# An antibody Fv against an Enterococcus plasmid replication protein

The starting design was an antibody Fv set against a largely helical plasmid replication protein from Enterococcus. All structures and changes in binding described here were computed, not measured.

Target: MTTDRQPKEMLTVKELAEFFGISRQAMRKHVDNLEPTYLAKNSQGYKTVLWSGVVHLADKLGRPELLEAFEIPDTASYDSIETKLFAQLQQKDAQIEQLQSLLAQQQKLLDQQQQLTLQANKQILLLTPQERLSDDLNK

Starting design: VH: EVQLQESGPSLVKPSQTLSLTCSVTGDSRRYQRWNWIRKFPGNKLEYMGYILDNIVIEYNPSLKSRISITRDTSKNQYYLQLNSVTTEDTATYYCARMNRFTDDNYWGQGTTLTVSS VL: DVLMTQTPLSLPVSLGDQASISCRSSQSVLGAYGENQLEWYLQKPGQSPKLLIYKNSERASGVPDRFSGSGSGTDFTLKISRVEAEDLGVYYCFQRLHDPFTFGAGTKLELK

In silico complex, binder last:
Amino acid sequence: MTTDRQPKEMLTVKELAEFFGISRQAMRKHVDNLEPTYLAKNSQGYKTVLWSGVVHLADKLGRPELLEAFEIPDTASYDSIETKLFAQLQQKDAQIEQLQSLLAQQQKLLDQQQQLTLQANKQILLLTPQERLSDDLNK
Amino acid sequence: EVQLQESGPSLVKPSQTLSLTCSVTGDSRRYQRWNWIRKFPGNKLEYMGYILDNIVIEYNPSLKSRISITRDTSKNQYYLQLNSVTTEDTATYYCARMNRFTDDNYWGQGTTLTVSS
Amino acid sequence: DVLMTQTPLSLPVSLGDQASISCRSSQSVLGAYGENQLEWYLQKPGQSPKLLIYKNSERASGVPDRFSGSGSGTDFTLKISRVEAEDLGVYYCFQRLHDPFTFGAGTKLELK
């Protein structure tokens, strides 16, 4: 096969360790030192490293030859990765806003429940023995 | 044979932006680090930053607020911009391709920039 | 930043002398695969820097065997067994493990 390999959008720490031939613990240390621009999460929520991060690591670890079989992503492909990152951030921001809204709604419902409880307690006090006792003494 | 050549102005006024071009000819390998280095009067060398084929860009923190390195793969050129220059930016500027772990090491001839009124 | 200290800064020699240049780093430059990320460059008058030694001990292609690098960790030495006229110029050590990469101040090898 004469065609070059296509780069993966992102790799997990396990995949990176296998690719670079080092332990997962050693690779996790390197990944933990990466700037956030190189990081993402896959659909299962696992921490991953974008292809730009793989390229950065290969350079830093002295293994650029590992990438020689891979195509250079074109600008449109690289822009697509940035667009996916921004979409992930927007999704997380929307989730945070939704959670904050739900918390505000729960607080409002708790306030309404407290008001109903206060009204119920007022009804109980209106039927207190003190009112019946007062009638008995008036006698 | 890989050859690099810097081009750009030899004189720039303070506060202006320096723009340099590195033109690359010859066989070109993928995933290579394309570097800018400068030499000050008095022979001090400073590593300015690099670009890895439009994928990774890293700058010396001392220059990070002012520097931009870009690449045009279709023209096989990469570029240095340095904003808000002062006389302290007077230097000979080199572009270079380097590999950390092999002897793959090519430098341009250098271009001398003077920053003066 | 990792400080690279070269000594001497000026080294006058006669042709045929042995020359020795020291480079000390403020931090270890030993890389993840056990290699020293230390390079030596020579810049001759009117020329760009040229790689002589990489990984502290490996001569670049075309570099005569009279050049050798030794040391490890933080202390490194470049030796020239018999200085020739073509060896004159400024020698730099360069570390490429810690960002930002840094050069030594240079050692000028010149005739007495």

Binder residues are marked HC (heavy chain) or LC (light chain), and numbering is sequential along each chain.

HC Y31, in CDR-H1, lay against target V55, L67 and F70–I72 and hydrogen-bonded to W51. Nearby, HC R29, R30 and R33 paired with acidic target residues. CDR-H2 covered the helix bearing target S52, V55 and H56, CDR-H3 met target D59–G62, and LC Y33 reached target F20, I22 and R63.

## Step 1: HC R33Y/N99Y

HC R33 formed a salt bridge with target D59, while HC N99, in CDR-H3, grazed target P64. The short version for R33Y/N99Y: likely no change in binding.

Both tyrosines packed against target P64, and HC Y33 also against D59. The added packing may have offset the lost salt bridge. Neither edit was kept.

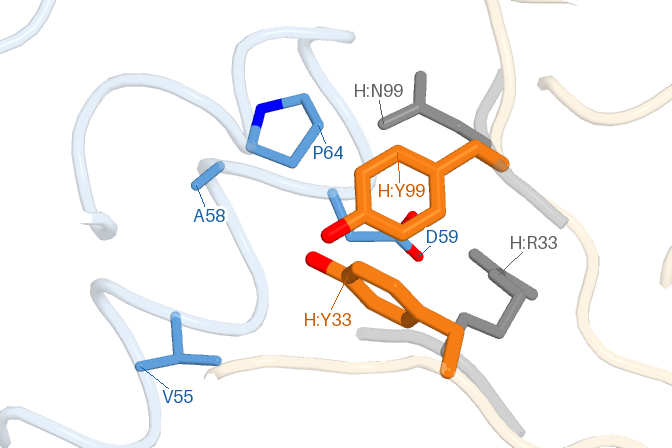
HC R33Y/N99Y near target V55, A58, D59 and P64, with old side chains gray, new ones orange and target residues blue. Here and below, any dashes link polar atoms that lie close in one sampled model; only those that persist from model to model count as bonds in the text.

## Step 2: HC I55K

HC I55, in CDR-H2, rested on target S52, V55 and P73. With I55K, affinity for the target was predicted to decrease.

No reliable pose emerged. A charged side chain probably suited this mostly nonpolar patch poorly, and isoleucine stayed.

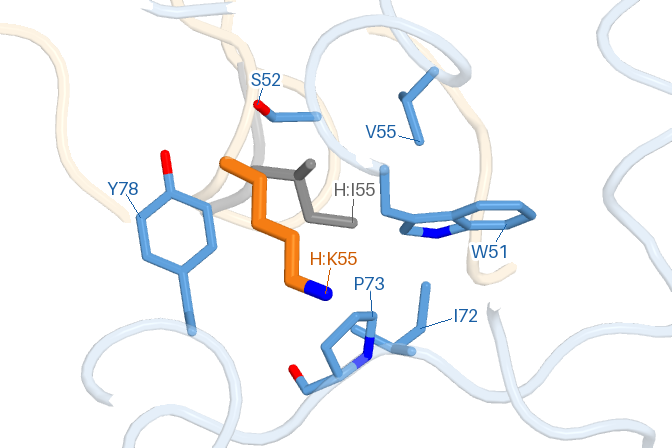
HC I55K laid onto the earlier pose, near target S52, V55 and P73.

## Step 3: HC L52I and LC L97G

HC L52 packed against target V55 and D59; LC L97, in CDR-L3, had no steady contact. After these edits, the predicted affinity was higher.

HC I52 kept the same partners, and LC G97 brushed target K60. HC R33 gained packing on target D59, while HC R30 lost its bonds to target D4, E68 and F70. These contacts did not clearly explain the gain, and neither edit was tested alone. The variant became the working design.

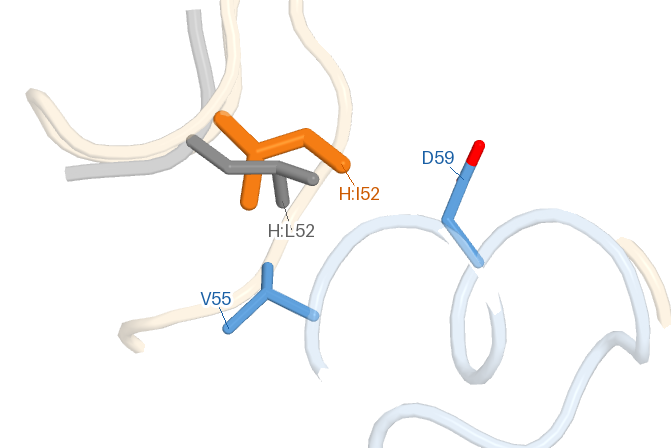
HC L52I beside target V55 and D59.

## Step 4: HC R30K/I55P and LC G97Q

HC R30 now paired with target D74, HC I55 lay on target S52 and V55, and LC G97 skimmed target K60. These edits were expected to leave the complex about as strong as before.

The pose shifted. HC K30 bridged to target D4 and bonded to the backbone of E68 and F70. HC P55 made only glancing contacts, as did LC Q97. Keeping a positive charge at HC 30 may have helped compensate for the lost packing. The edits were dropped.

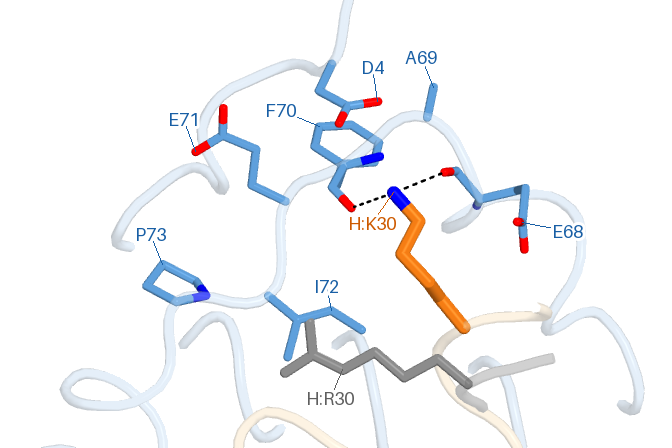
HC R30K with target D4 and E68–P73.

## Step 5: HC F101D

HC F101, in CDR-H3, packed against target G62 and R63. The predicted consequence of F101D was preserved binding.

Aspartate found no steady partner, and HC R100 lost its bond to the target D59 backbone, although LC Y33 gained packing on target L61. The phenyl ring apparently contributed little that could not be made up nearby. The working design was unchanged.

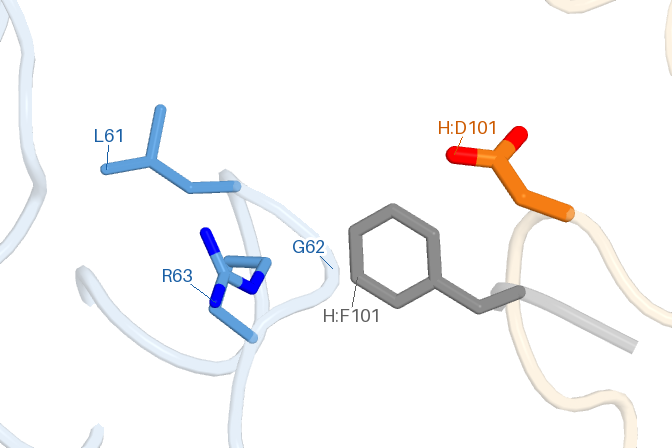
HC F101D beside target L61, G62 and R63.

## Step 6: HC R30L/Y50L

HC R30 held its salt bridge to target D74, and HC Y50, in CDR-H2, hydrogen-bonded to target H56. In short, R30L/Y50L likely meant much worse binding.

The complex could not be placed with confidence. Leucine can supply neither polar interaction, but the cost could not be divided between the positions. Both edits were discarded.

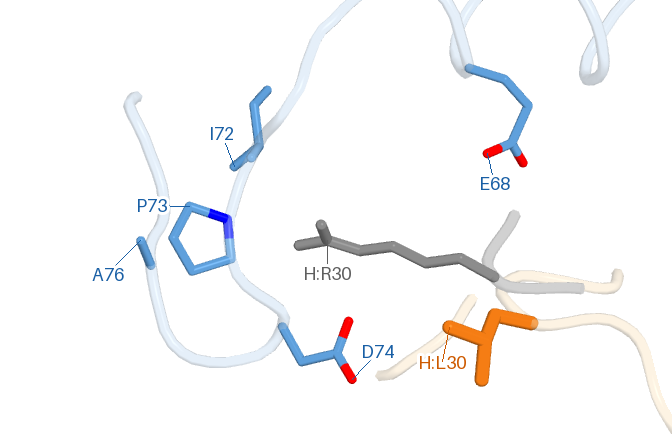
HC R30L laid onto the earlier pose, near target E68, I72 and D74.

## Step 7: HC Y31F/I55A/R100I

HC Y31 packed on target V55 and L67, and HC I55 on target S52 and V55. HC R100 lay against target D59 and G62, with a salt bridge and a backbone hydrogen bond to D59. With all three replaced, affinity was expected to fall.

In a shifted pose, HC F31 retained its packing and added target E68, HC A55 met target V55 and Y78, and HC I100 touched only target K60. LC Y33 lost its contacts with target F20 and R63. The missing polar bonds may have mattered, but no edit was isolated and none was kept.

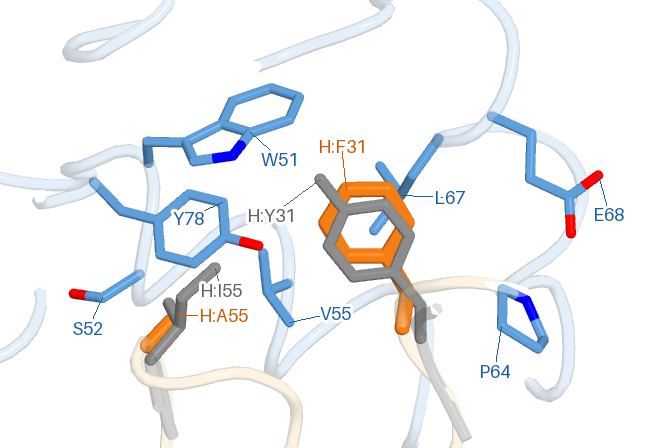
HC Y31F/I55A near target S52, V55, L67, E68 and Y78.

## Step 8: HC Y31V

HC Y31 sat against the nonpolar side chains of target V55 and L67. After Y31V, the modelled affinity was far lower.

No dependable pose remained. Valine is hydrophobic but short and branched near the backbone, so it probably could not fill the ring's place. Tyrosine was retained.

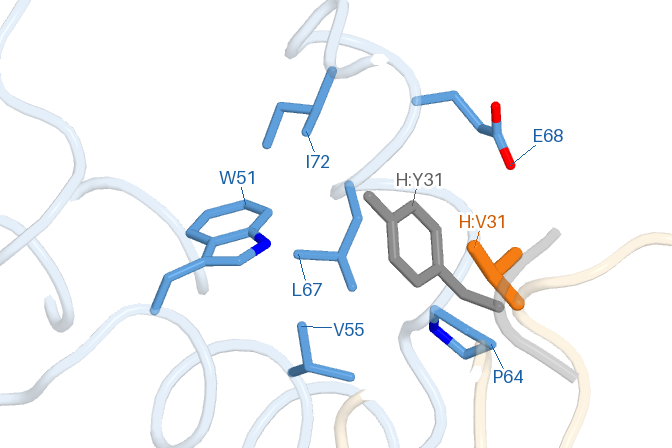
HC Y31V laid onto the earlier pose, near target W51, V55 and L67.

## Step 9: HC E58T and LC Y33F

HC E58 packed on target Y38 and H56 and hydrogen-bonded to Y38. LC Y33 packed on target I22 and R63 and bonded to R63 and the F20 backbone. Together, the edits were expected to weaken the complex greatly.

The binding mode became uncertain. Threonine lacks glutamate's reach and phenylalanine lacks tyrosine's hydroxyl, so either could have broken a useful hydrogen bond. Neither was carried forward.

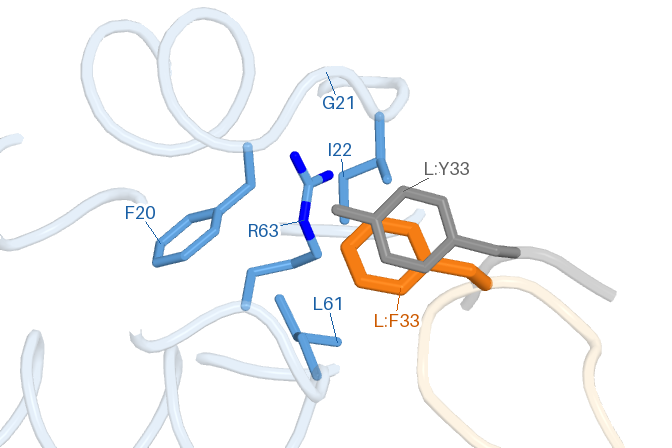
LC Y33F laid onto the earlier pose, near target F20, I22 and R63.

## Step 10: HC R30M/Y31I/V56D

HC R30 paired with target D74, HC Y31 covered target V55 and L67, and HC V56 lay on target Y38, V55 and H56. The computed consequence was severely weakened binding.

No credible pose was found. The edits removed a salt bridge and a ring and put a charge at a packing position, and any of these could have been responsible. The working design stood.

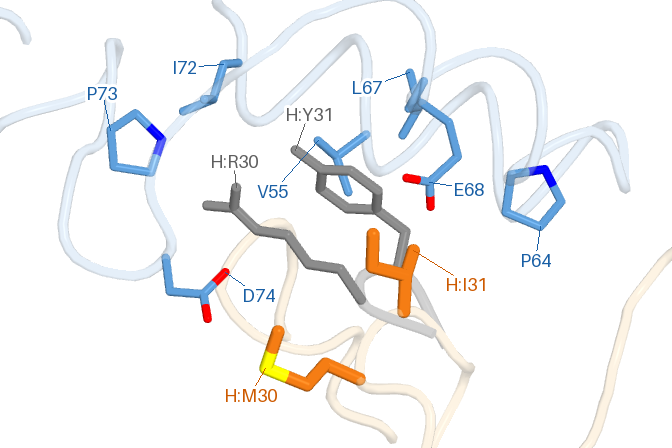
HC Y31I/R30M laid onto the earlier pose, near target V55, L67 and D74.

## Step 11: HC Y31L

HC Y31 still rested on target V55 and L67. The short version for Y31L: probably worse binding.

The pose moved, and leucine touched target V55 and E71 but not L67. New salt bridges, from HC R29 to target E68 and HC R71 to target D74, did not make up the difference. Leucine fared less badly than valine, suggesting that the site rewarded reach and bulk. Tyrosine stayed.

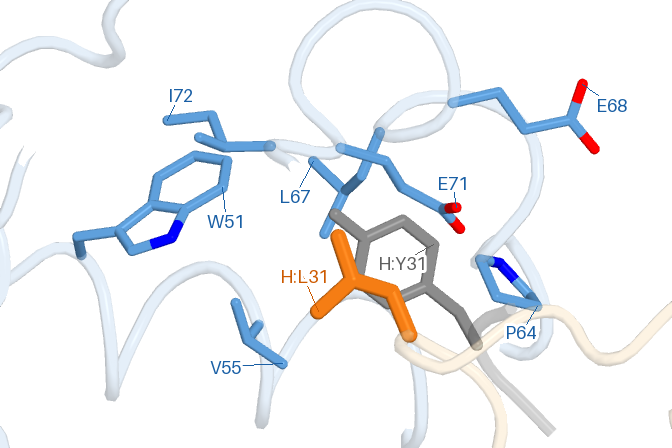
HC Y31L near target V55, L67 and E71.

## Step 12: HC Y50F/F101Y and LC A32F

HC Y50 bonded to target H56, HC F101 lay on target G62 and R63, and LC A32, in CDR-L1, touched target I22. With these edits, affinity was predicted to increase.

HC F50 made no steady contact, but HC E58 now bonded to target H56. HC Y101 packed on target L61 and G62 and bonded to the K60 backbone. LC F32 spread across target I22, H30 and L61, while LC Y33 traded its contacts with target F20, I22 and R63 for a bond to the L61 backbone. Broader aromatic coverage around target L61 plausibly helped, though no single edit could be credited. All three entered the working design.

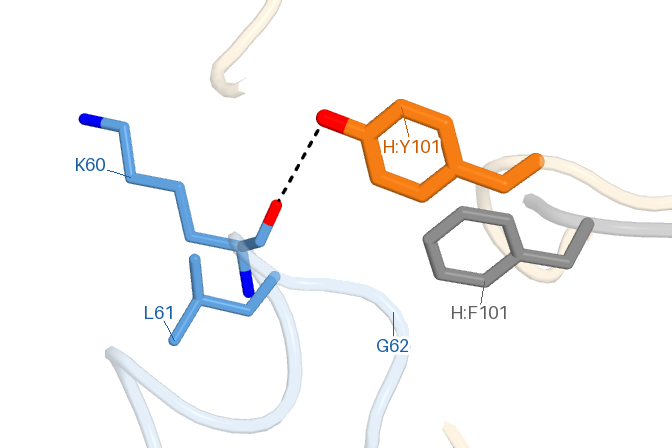
HC F101Y beside target K60, L61 and G62, with the old binder laid onto the new pose.

## Step 13: HC D53Q

HC D53, in CDR-H2, had no steady contact in the working design. After D53Q, the computed affinity was higher.

Glutamine packed on target I72, and the pose shifted. HC Y31 regained its hydrogen bond to target W51, and HC R30 exchanged target I72 and D74 for the backbone of E68 and F70. HC Y101 lost its bond to target K60. A longer, neutral side chain probably sat more comfortably on this nonpolar residue in an acidic loop. The edit was kept.

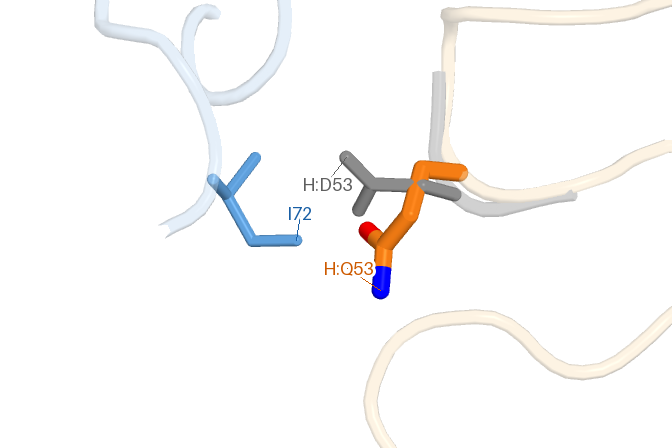
HC D53Q beside target I72, with the old binder laid onto the new pose.

## Step 14: HC R100Y

HC R100 bonded to the backbone of target D59 and packed on K60. R100Y was expected to strengthen the complex.

Tyrosine packed on both target residues and hydrogen-bonded to K60. Elsewhere, HC R30, Y31 and I55 gained packing on target E68, F70 and P73, respectively. The ring likely offered a broad surface and a polar tip without placing a positive charge beside lysine. This edit was also kept.

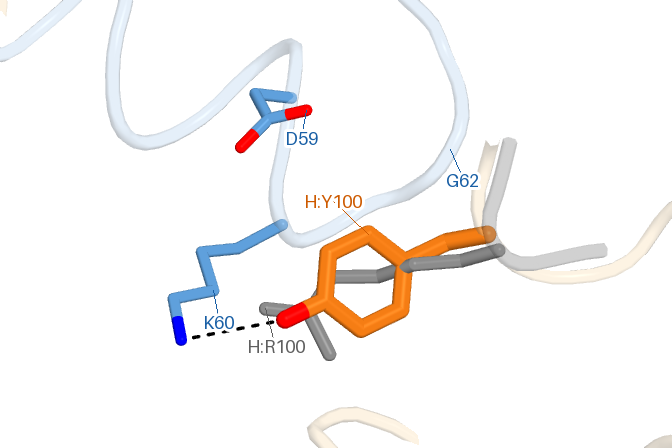
HC R100Y with target D59, K60 and G62.

## The final design

The best design combined HC Y50F/L52I/D53Q/R100Y/F101Y with LC A32F/L97G and was predicted to bind far better than the start.

Final design: VH: EVQLQESGPSLVKPSQTLSLTCSVTGDSRRYQRWNWIRKFPGNKLEYMGFIIQNIVIEYNPSLKSRISITRDTSKNQYYLQLNSVTTEDTATYYCARMNYYTDDNYWGQGTTLTVSS VL: DVLMTQTPLSLPVSLGDQASISCRSSQSVLGFYGENQLEWYLQKPGQSPKLLIYKNSERASGVPDRFSGSGSGTDFTLKISRVEAEDLGVYYCFQRGHDPFTFGAGTKLELK

Its confidently modelled interface included a salt bridge from LC D99 to target K60. The HC framework also met target T83, F86 and Q90.

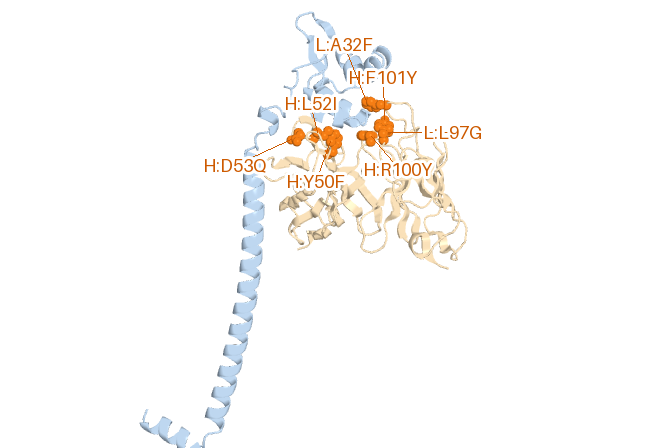
The whole final complex, with the target pale blue, the binder pale orange and side chains differing from the start as orange spheres.

## What the target wants

The predictions favored tyrosine at HC 31, set among target W51, V55, L67, F70 and I72. Around it, they favored nonpolar side chains at HC 52, 55 and 56 over target V55, and neutral glutamine at HC 53 against target I72. Along target D59–G62 they favored tyrosine at HC 100 and, as part of a combination, rings at HC 101 and LC 32.

On less direct evidence, they supported keeping a positive residue at HC 30 for the target's acidic surface, and hydrogen-bonding side chains at HC 58 and LC 33. The clearest things to avoid were smaller aliphatic residues at HC 31 and lysine at HC 55, which lowered predicted binding even as single edits.